Designing a nanobody against Csm2

The target is the CRISPR system Cms protein Csm2 from Cruoricaptor ignavus.

Target sequence: MPTMTEMANDVKTKYFSQTFDNLLKLGDSEKAKDMDIDKTFKDIEGFIEYTYATNNPNRKQESITTHQLRNVFSKIVGVKEVSELKMIRPNLAYISARQSNKKAKEFMSFVDLLIQNVNSKEQLESFKKTMEAFVAYHKFHK

Starting nanobody, numbered sequentially along its chain: QVQLVESGGGLVQAEGSLRLSCLVSGDGFNSFIMGWYRQAPGKQREFVARIILLDRKNYADSVRGRFTISKDNSKKTLYLQMGSLQPEDTAVYYCRLVGFLDYWGQGTQVTVSS

The predicted pose of the binder on its target:
Amino acid sequence: MPTMTEMANDVKTKYFSQTFDNLLKLGDSEKAKDMDIDKTFKDIEGFIEYTYATNNPNRKQESITTHQLRNVFSKIVGVKEVSELKMIRPNLAYISARQSNKKAKEFMSFVDLLIQNVNSKEQLESFKKTMEAFVAYHKFHK
Amino acid sequence: QVQLVESGGGLVQAEGSLRLSCLVSGDGFNSFIMGWYRQAPGKQREFVARIILLDRKNYADSVRGRFTISKDNSKKTLYLQMGSLQPEDTAVYYCRLVGFLDYWGQGTQVTVSS
Repeated sequence: MPTMTEMANDVKTKYFSQTFDNLLKLGDSEKAKDMDIDKTFKDIEGFIEYTYATNNPNRKQESITTHQLRNVFSKIVGVKEVSELKMIRPNLAYISARQSNKKAKEFMSFVDLLIQNVNSKEQLESFKKTMEAFVAYHKFHK
Repeated sequence: QVQLVESGGGLVQAEGSLRLSCLVSGDGFNSFIMGWYRQAPGKQREFVARIILLDRKNYADSVRGRFTISKDNSKKTLYLQMGSLQPEDTAVYYCRLVGFLDYWGQGTQVTVSS
């Protein structure tokens, strides 16, 4: 069984190899001017499509539900300080450990990796925009 | 609580124009995606236009070049400027905000007569 770190790095490599740093710049209009915004949104959509889709109609491959995504987001939406965000990490690890669904574990592990990289208030606001994008794109595949 | 109220619908002749408005009350304005959908009688609801974060705009092929989506942050209002209207554009038009929460308006009727 891959670790949370291994799962998160695999997601980063597969879906965000050129755009990972952009995920923490979306809320900063000055930094957003210098990024390939269309590729960043396309990469987000591709990752979320992976987390939603099942390629095996007769197998036990589950997708992440809107409820699972919104439960994670309810913990994040009210956070105002970087230190508050870091304190959510043990809860994400607990939630991830209870999942039998690989895609849910990968998602939670990747969110944890993003949190680890949030070190400023600007990055916190960008992280929230990225989480909002995850929810928004997930809604499009329903 | 967030509410979406559409207005500006009505009866218009072919080749005419209308501007739809969607007033957003509460904290939902500037959701990651703000957009318009429509539903003609007996048909599935379909995408028309959206504004994505950082003012990225997308249009359905059927309306590209004829419709323009915009917003006014000070009025917390999303707009759809519809030009060169055809009878096929007849539908109920819905405002939608998609972010952490997913909100739909009540709809406004647009009827294009030939």

Every structure and outcome here is a computed view of the interface, and none is a laboratory measurement.

Problem: What is the expected binding outcome of swapping the binder's Arg56 to Tyr in CDR2, with the starting design as the reference?

Solution: Binding is likely impaired, so Arg56 stays. The arginine lies against the target's Ile37 and Phe41 and forms a salt bridge with Asp38. The tyrosine variant cannot be placed reliably on the target, so its contacts are unknown. A rigid ring may fit poorly where the flexible arginine lies.

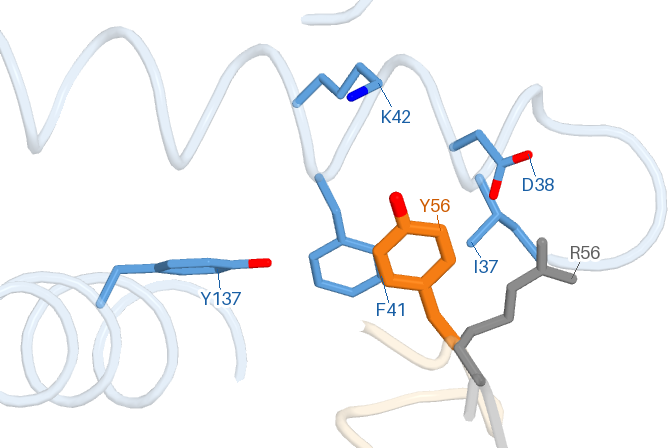
Arg56 to Tyr, with the old side chain in gray, the new one in orange and target residues, including Ile37, Asp38 and Phe41, in blue. In every panel, a dashed line is a polar contact in that particular model; the text goes by what most predictions agree on, which may be fewer bonds.

Problem: Is the variant with Phe32 to Tyr, in CDR1, predicted to be a poorer binder than the reference?

Solution: Yes, a far poorer one. Phe32 nestles among the target's Phe41, Glu132, Ala133, Ala136 and Tyr137, with a backbone hydrogen bond to Glu132. Tyrosine adds only a hydroxyl, yet no dependable binding arrangement emerges. This largely nonpolar site may have neither room nor a partner for that group.

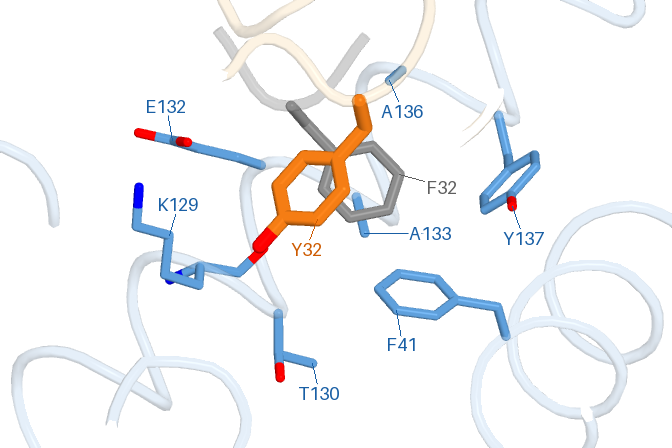
Phe32 to Tyr, beside the target's Phe41, Glu132, Ala133, Ala136 and Tyr137.

Problem: Does swapping the binder's Phe32 to Leu raise, lower or preserve predicted binding?

Solution: It lowers it sharply, and Phe32 stays. The binder's placement is again uncertain, so leucine's contacts cannot be compared with those of the ring. Leucine is hydrophobic but smaller and branched, which suggests that the site needs phenylalanine's shape as well as its nonpolar character.

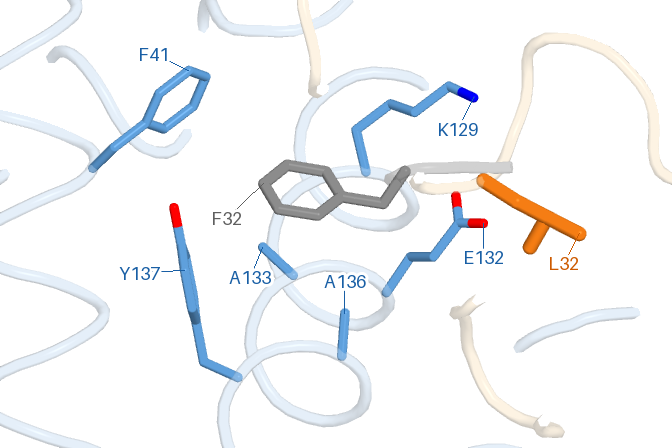
Phe32 to Leu, with the variant laid onto the reference's pose near the target's Phe41, Ala133, Ala136 and Tyr137.

Problem: How is binding expected to change with the binder's Leu54 to Tyr, in CDR2?

Solution: It is likely much improved, and this variant becomes the reference. Leucine touches the target's Ala32 and Ile37. Tyrosine keeps those contacts, extends to Leu26 and Ser29, and hydrogen bonds to the backbone of both. Elsewhere, the binder's Ile33 gains contact with the target's Tyr137, and the binder's Tyr37 and Phe47 meet the target's Phe140. The benefit plausibly comes from a ring that covers more surface while its polar tip anchors to exposed backbone.

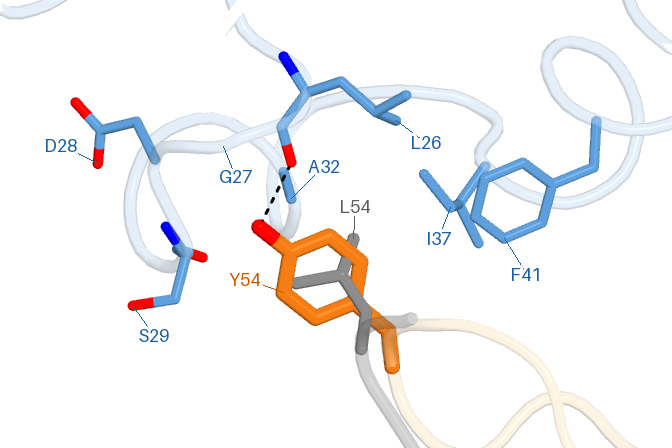
Leu54 to Tyr, beside the target's Leu26, Ser29, Ala32 and Ile37.

Problem: Is the variant with Gly99 to Arg, in CDR3, a poorer binder than the reference in the predictions?

Solution: Yes, a poorer one. Glycine only grazes the target's Glu132, Val135, Ala136 and Lys139, whereas arginine forms a salt bridge with Glu132. Although some contacts appear elsewhere, the binder's Ile33, Phe47 and Arg50 lose their respective links to the target's Tyr137, Phe140 and Glu45. The new charge pair seems to come at the cost of the wider fit.

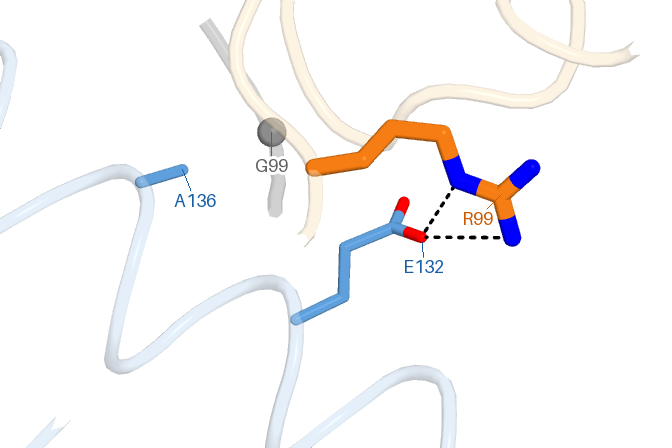
Gly99 to Arg, beside the target's Glu132 and Ala136.

Problem: Does the binder's Gly99 to Phe raise, lower or preserve modelled binding?

Solution: It lowers it greatly. The ring rests on the target's Glu132, which glycine hardly reaches. However, the target's Phe140 exchanges the binder's Phe47 and Arg50 for Arg96, and the binder's Tyr54 loses its hydrogen bond to the target's Ser29. Bulk here probably shifts how the whole nanobody sits.

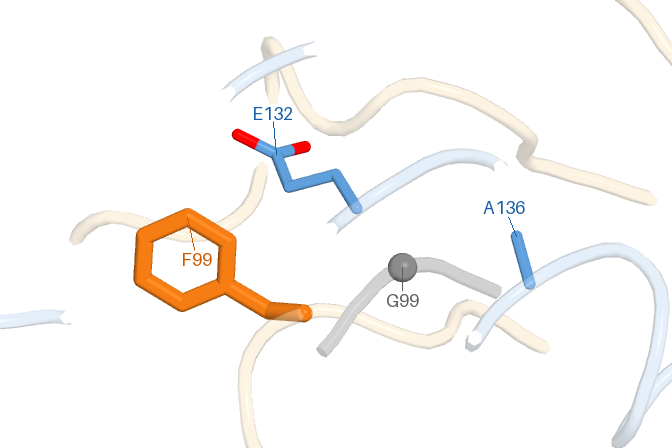
Gly99 to Phe, beside the target's Glu132 and Ala136.

Problem: What binding outcome is expected from the binder's Gly99 to Gln?

Solution: Binding is likely impaired, and Gly99 stays. Glutamine merely brushes the target's Phe73, Glu132 and Val135, while the binder's Phe32 and Leu53 lose touch with the target's Ala136 and Phe41, respectively. Arginine, phenylalanine and glutamine all separate the binder's Phe47 from the target's Phe140, suggesting that glycine's small size or backbone freedom lets the surrounding interface settle.

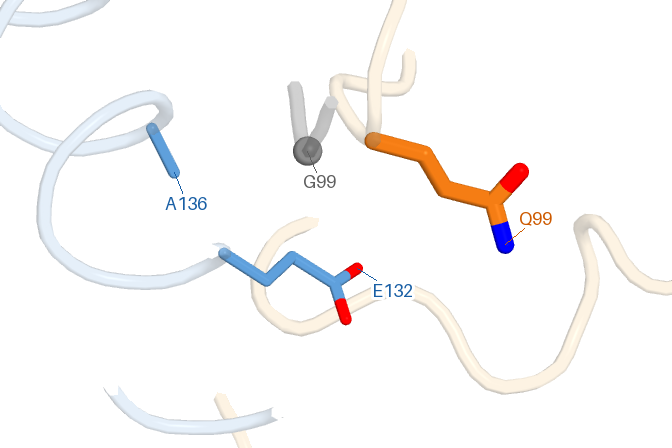
Gly99 to Gln, beside the target's Glu132 and Ala136.

Problem: Is the nanobody with Phe32 to Ile predicted to be a poorer binder than the reference?

Solution: Yes, by a wide margin. Isoleucine keeps the backbone hydrogen bond to the target's Glu132 and still touches Glu132 and Ala133, but lacks the ring's contacts with Phe41, Ala136 and Tyr137. Together with tyrosine and leucine, this points to a site closely matched to an unadorned aromatic ring.

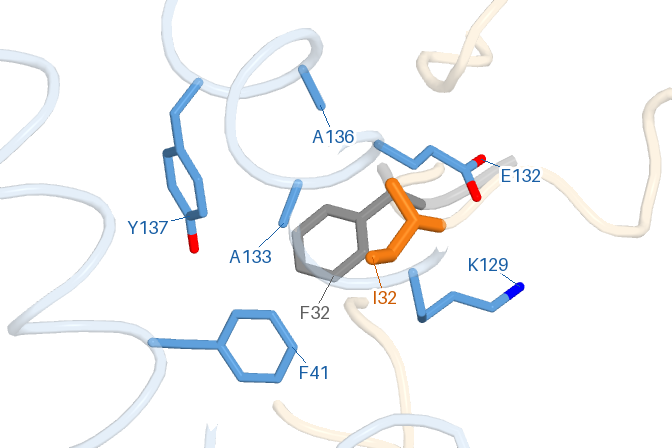
Phe32 to Ile, beside the target's Phe41, Glu132, Ala133, Ala136 and Tyr137.

Problem: Does the binder's Phe100 to Trp, in CDR3, raise, lower or preserve predicted binding?

Solution: It raises it, and Trp100 joins Tyr54 in the reference. Both residues lie against the target's Phe73, Val77, Met131, Glu132 and Val135 and make a backbone hydrogen bond to Lys139. The unchanged partners do not explain the gain, though the larger ring system may cover this mostly hydrophobic patch more fully.

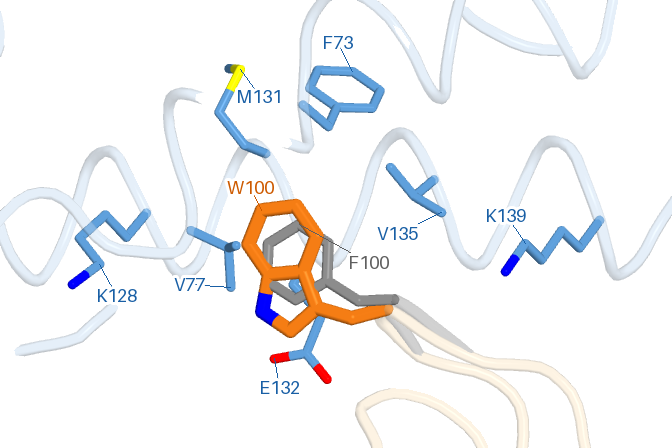
Phe100 to Trp, beside the target's Phe73, Val77, Met131, Glu132 and Val135.

Problem: How is the binder's Val98 to Ile, also in CDR3, expected to affect binding?

Solution: Binding is likely improved, and Ile98 is carried forward. Valine contacts the target's Ala136 and Lys139. Isoleucine keeps both and also reaches Phe140, although the binder's Tyr37 loses contact with that ring. The extra carbon probably fills a small gap while preserving valine's branching near the backbone.

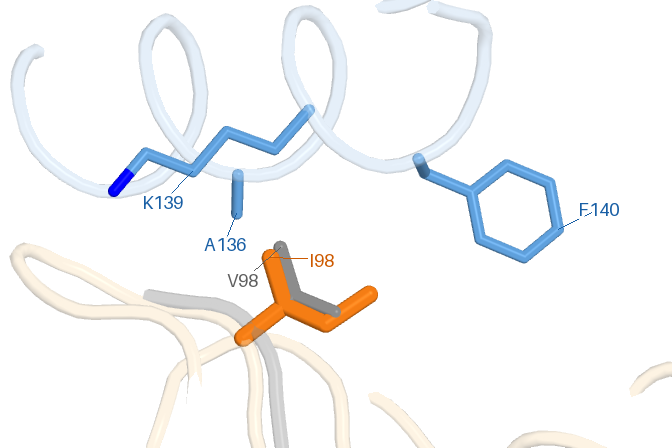
Val98 to Ile, beside the target's Ala136, Lys139 and Phe140.

Problem: Is the nanobody with Arg56 to Val expected to be a poorer binder than the reference?

Solution: No, a roughly equivalent one, and the reference keeps Arg56. Valine still touches the target's Phe41 but gives up Ile37 and the salt bridge with Asp38. That bridge therefore looks dispensable, at least in this design. Tyrosine's earlier setback may owe more to its shape than to the missing charge.

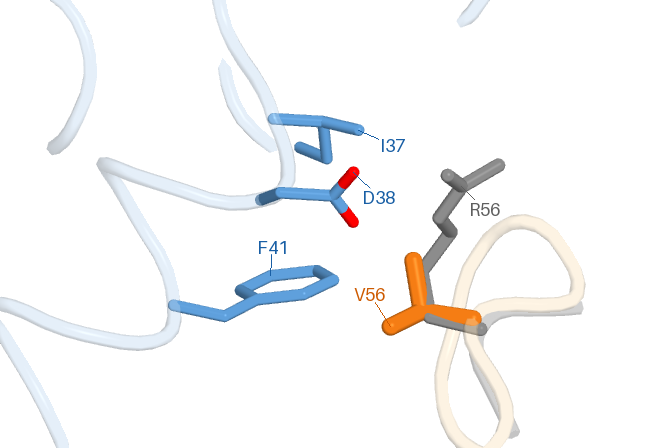
Arg56 to Val, beside the target's Ile37, Asp38 and Phe41.

Problem: Does the binder's Arg50 to Tyr, in CDR2, raise, lower or preserve computed binding?

Solution: It roughly preserves it, and Arg50 stays. Arginine pairs with the target's Glu45 and leans on Phe140, while tyrosine retains only Phe140. The binder's Tyr54 also loses its hydrogen bond to the target's Ser29. Either these polar links contribute little, or contact between the rings makes up for them.

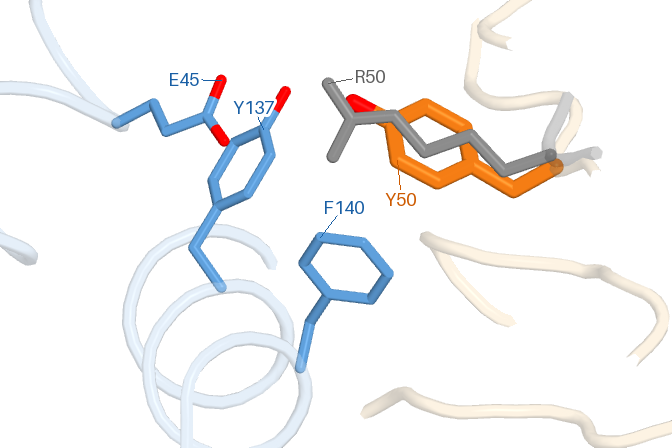
Arg50 to Tyr, beside the target's Glu45, Tyr137 and Phe140.

Problem: What is the expected binding outcome of the binder's Ile33 to Asn, in CDR1?

Solution: Binding is likely severely impaired. Isoleucine sits against the target's Ala136, Tyr137 and Phe140, whereas asparagine only skims Ala136. The binder also loses the Arg50 salt bridge and the Trp100 backbone hydrogen bond. A polar amide is probably a poor match for this hydrophobic surface.

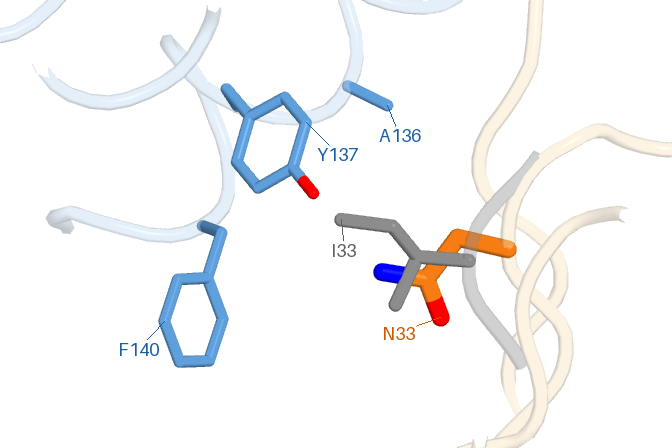
Ile33 to Asn, beside the target's Ala136, Tyr137 and Phe140.

Problem: Is the nanobody with Ile98 to Pro predicted to be a poorer binder than the reference?

Solution: Yes, a much poorer one. Proline keeps the target's Ala136 and Phe140 but loses Lys139, which gains a backbone hydrogen bond with the binder's Gly99. The binder's Phe32, Ile33 and Phe47 lose the target's Ala136, Tyr137 and Phe140, respectively. Proline restricts the backbone and lacks an amide hydrogen, so it may reshape CDR3 and disturb its neighbors.

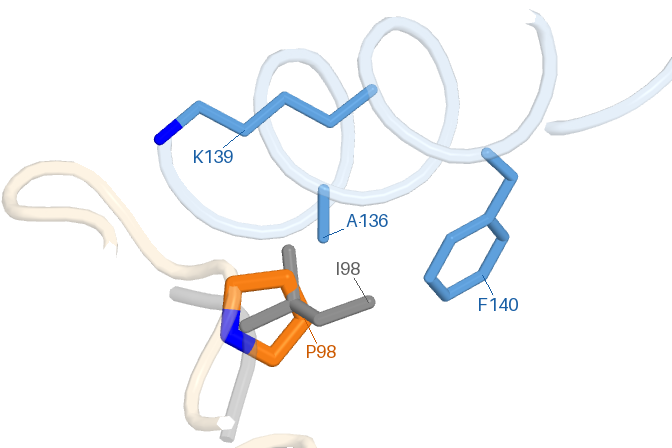
Ile98 to Pro, beside the target's Ala136, Lys139 and Phe140.

Problem: Does the binder's Ile33 to Phe raise, lower or preserve predicted binding?

Solution: It lowers it steeply. Phenylalanine touches the target's Phe140 but loses isoleucine's contacts with Ala136 and Tyr137. Being hydrophobic is apparently not enough here, and the ring may be too bulky for the space.

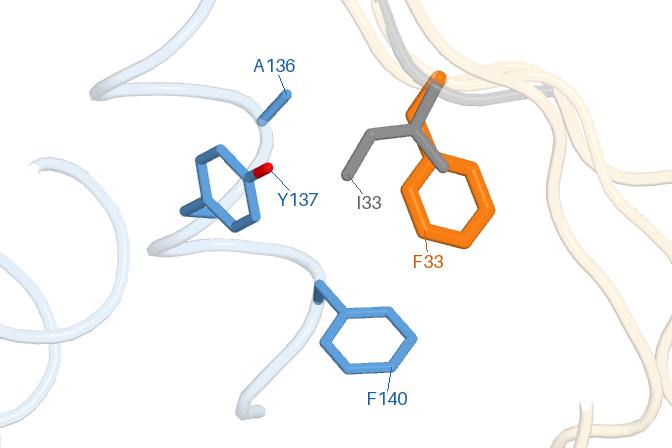
Ile33 to Phe, beside the target's Ala136, Tyr137 and Phe140.

Problem: How is binding expected to compare with the reference after the binder's Ile33 to Leu?

Solution: It is likely comparable, and Ile33 stays. Like phenylalanine, leucine retains only the target's Phe140, so losing Ala136 and Tyr137 cannot by itself explain phenylalanine's result. The binder's Tyr54 also gains contact with the target's Phe41, which may compensate. A medium-sized aliphatic side chain seems to be what matters.

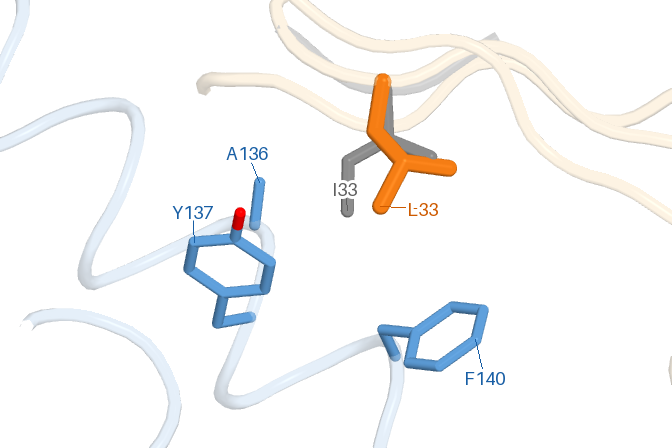
Ile33 to Leu, beside the target's Ala136, Tyr137 and Phe140.

The best design overall carries Leu54 to Tyr, Val98 to Ile and Phe100 to Trp. It is predicted to bind far better than the starting nanobody, and its interface is modelled with confidence.

Final sequence: QVQLVESGGGLVQAEGSLRLSCLVSGDGFNSFIMGWYRQAPGKQREFVARIILYDRKNYADSVRGRFTISKDNSKKTLYLQMGSLQPEDTAVYYCRLIGWLDYWGQGTQVTVSS

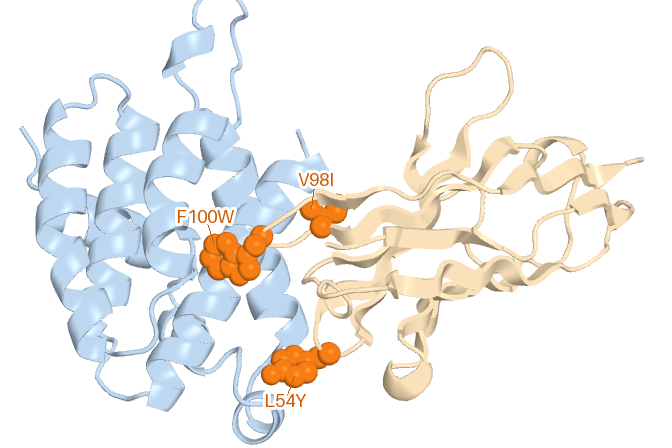
The final complex, with the target in pale blue, the binder in pale orange and the changed side chains, Tyr54, Ile98 and Trp100, as orange spheres.

Against Csm2, the predictions favor closely fitted hydrophobic contact built around the binder's aromatic residues. Position 32 needs phenylalanine, set among the target's Phe41, Ala133, Ala136 and Tyr137. Position 54 favors tyrosine, which reaches the backbone of the target's Leu26 and Ser29. Position 100 favors tryptophan against the target's Phe73, Val77 and Met131. Near the target's Phe140, the binder fares best with isoleucine or leucine at 33 and isoleucine at 98, followed by glycine at 99.

Salt bridges appear less important, since tyrosine at binder position 50 or valine at 56 leaves predicted binding about the same. The swaps to avoid are tyrosine, leucine or isoleucine at 32, asparagine or phenylalanine at 33, tyrosine at 56, proline at 98 and sizable side chains at 99.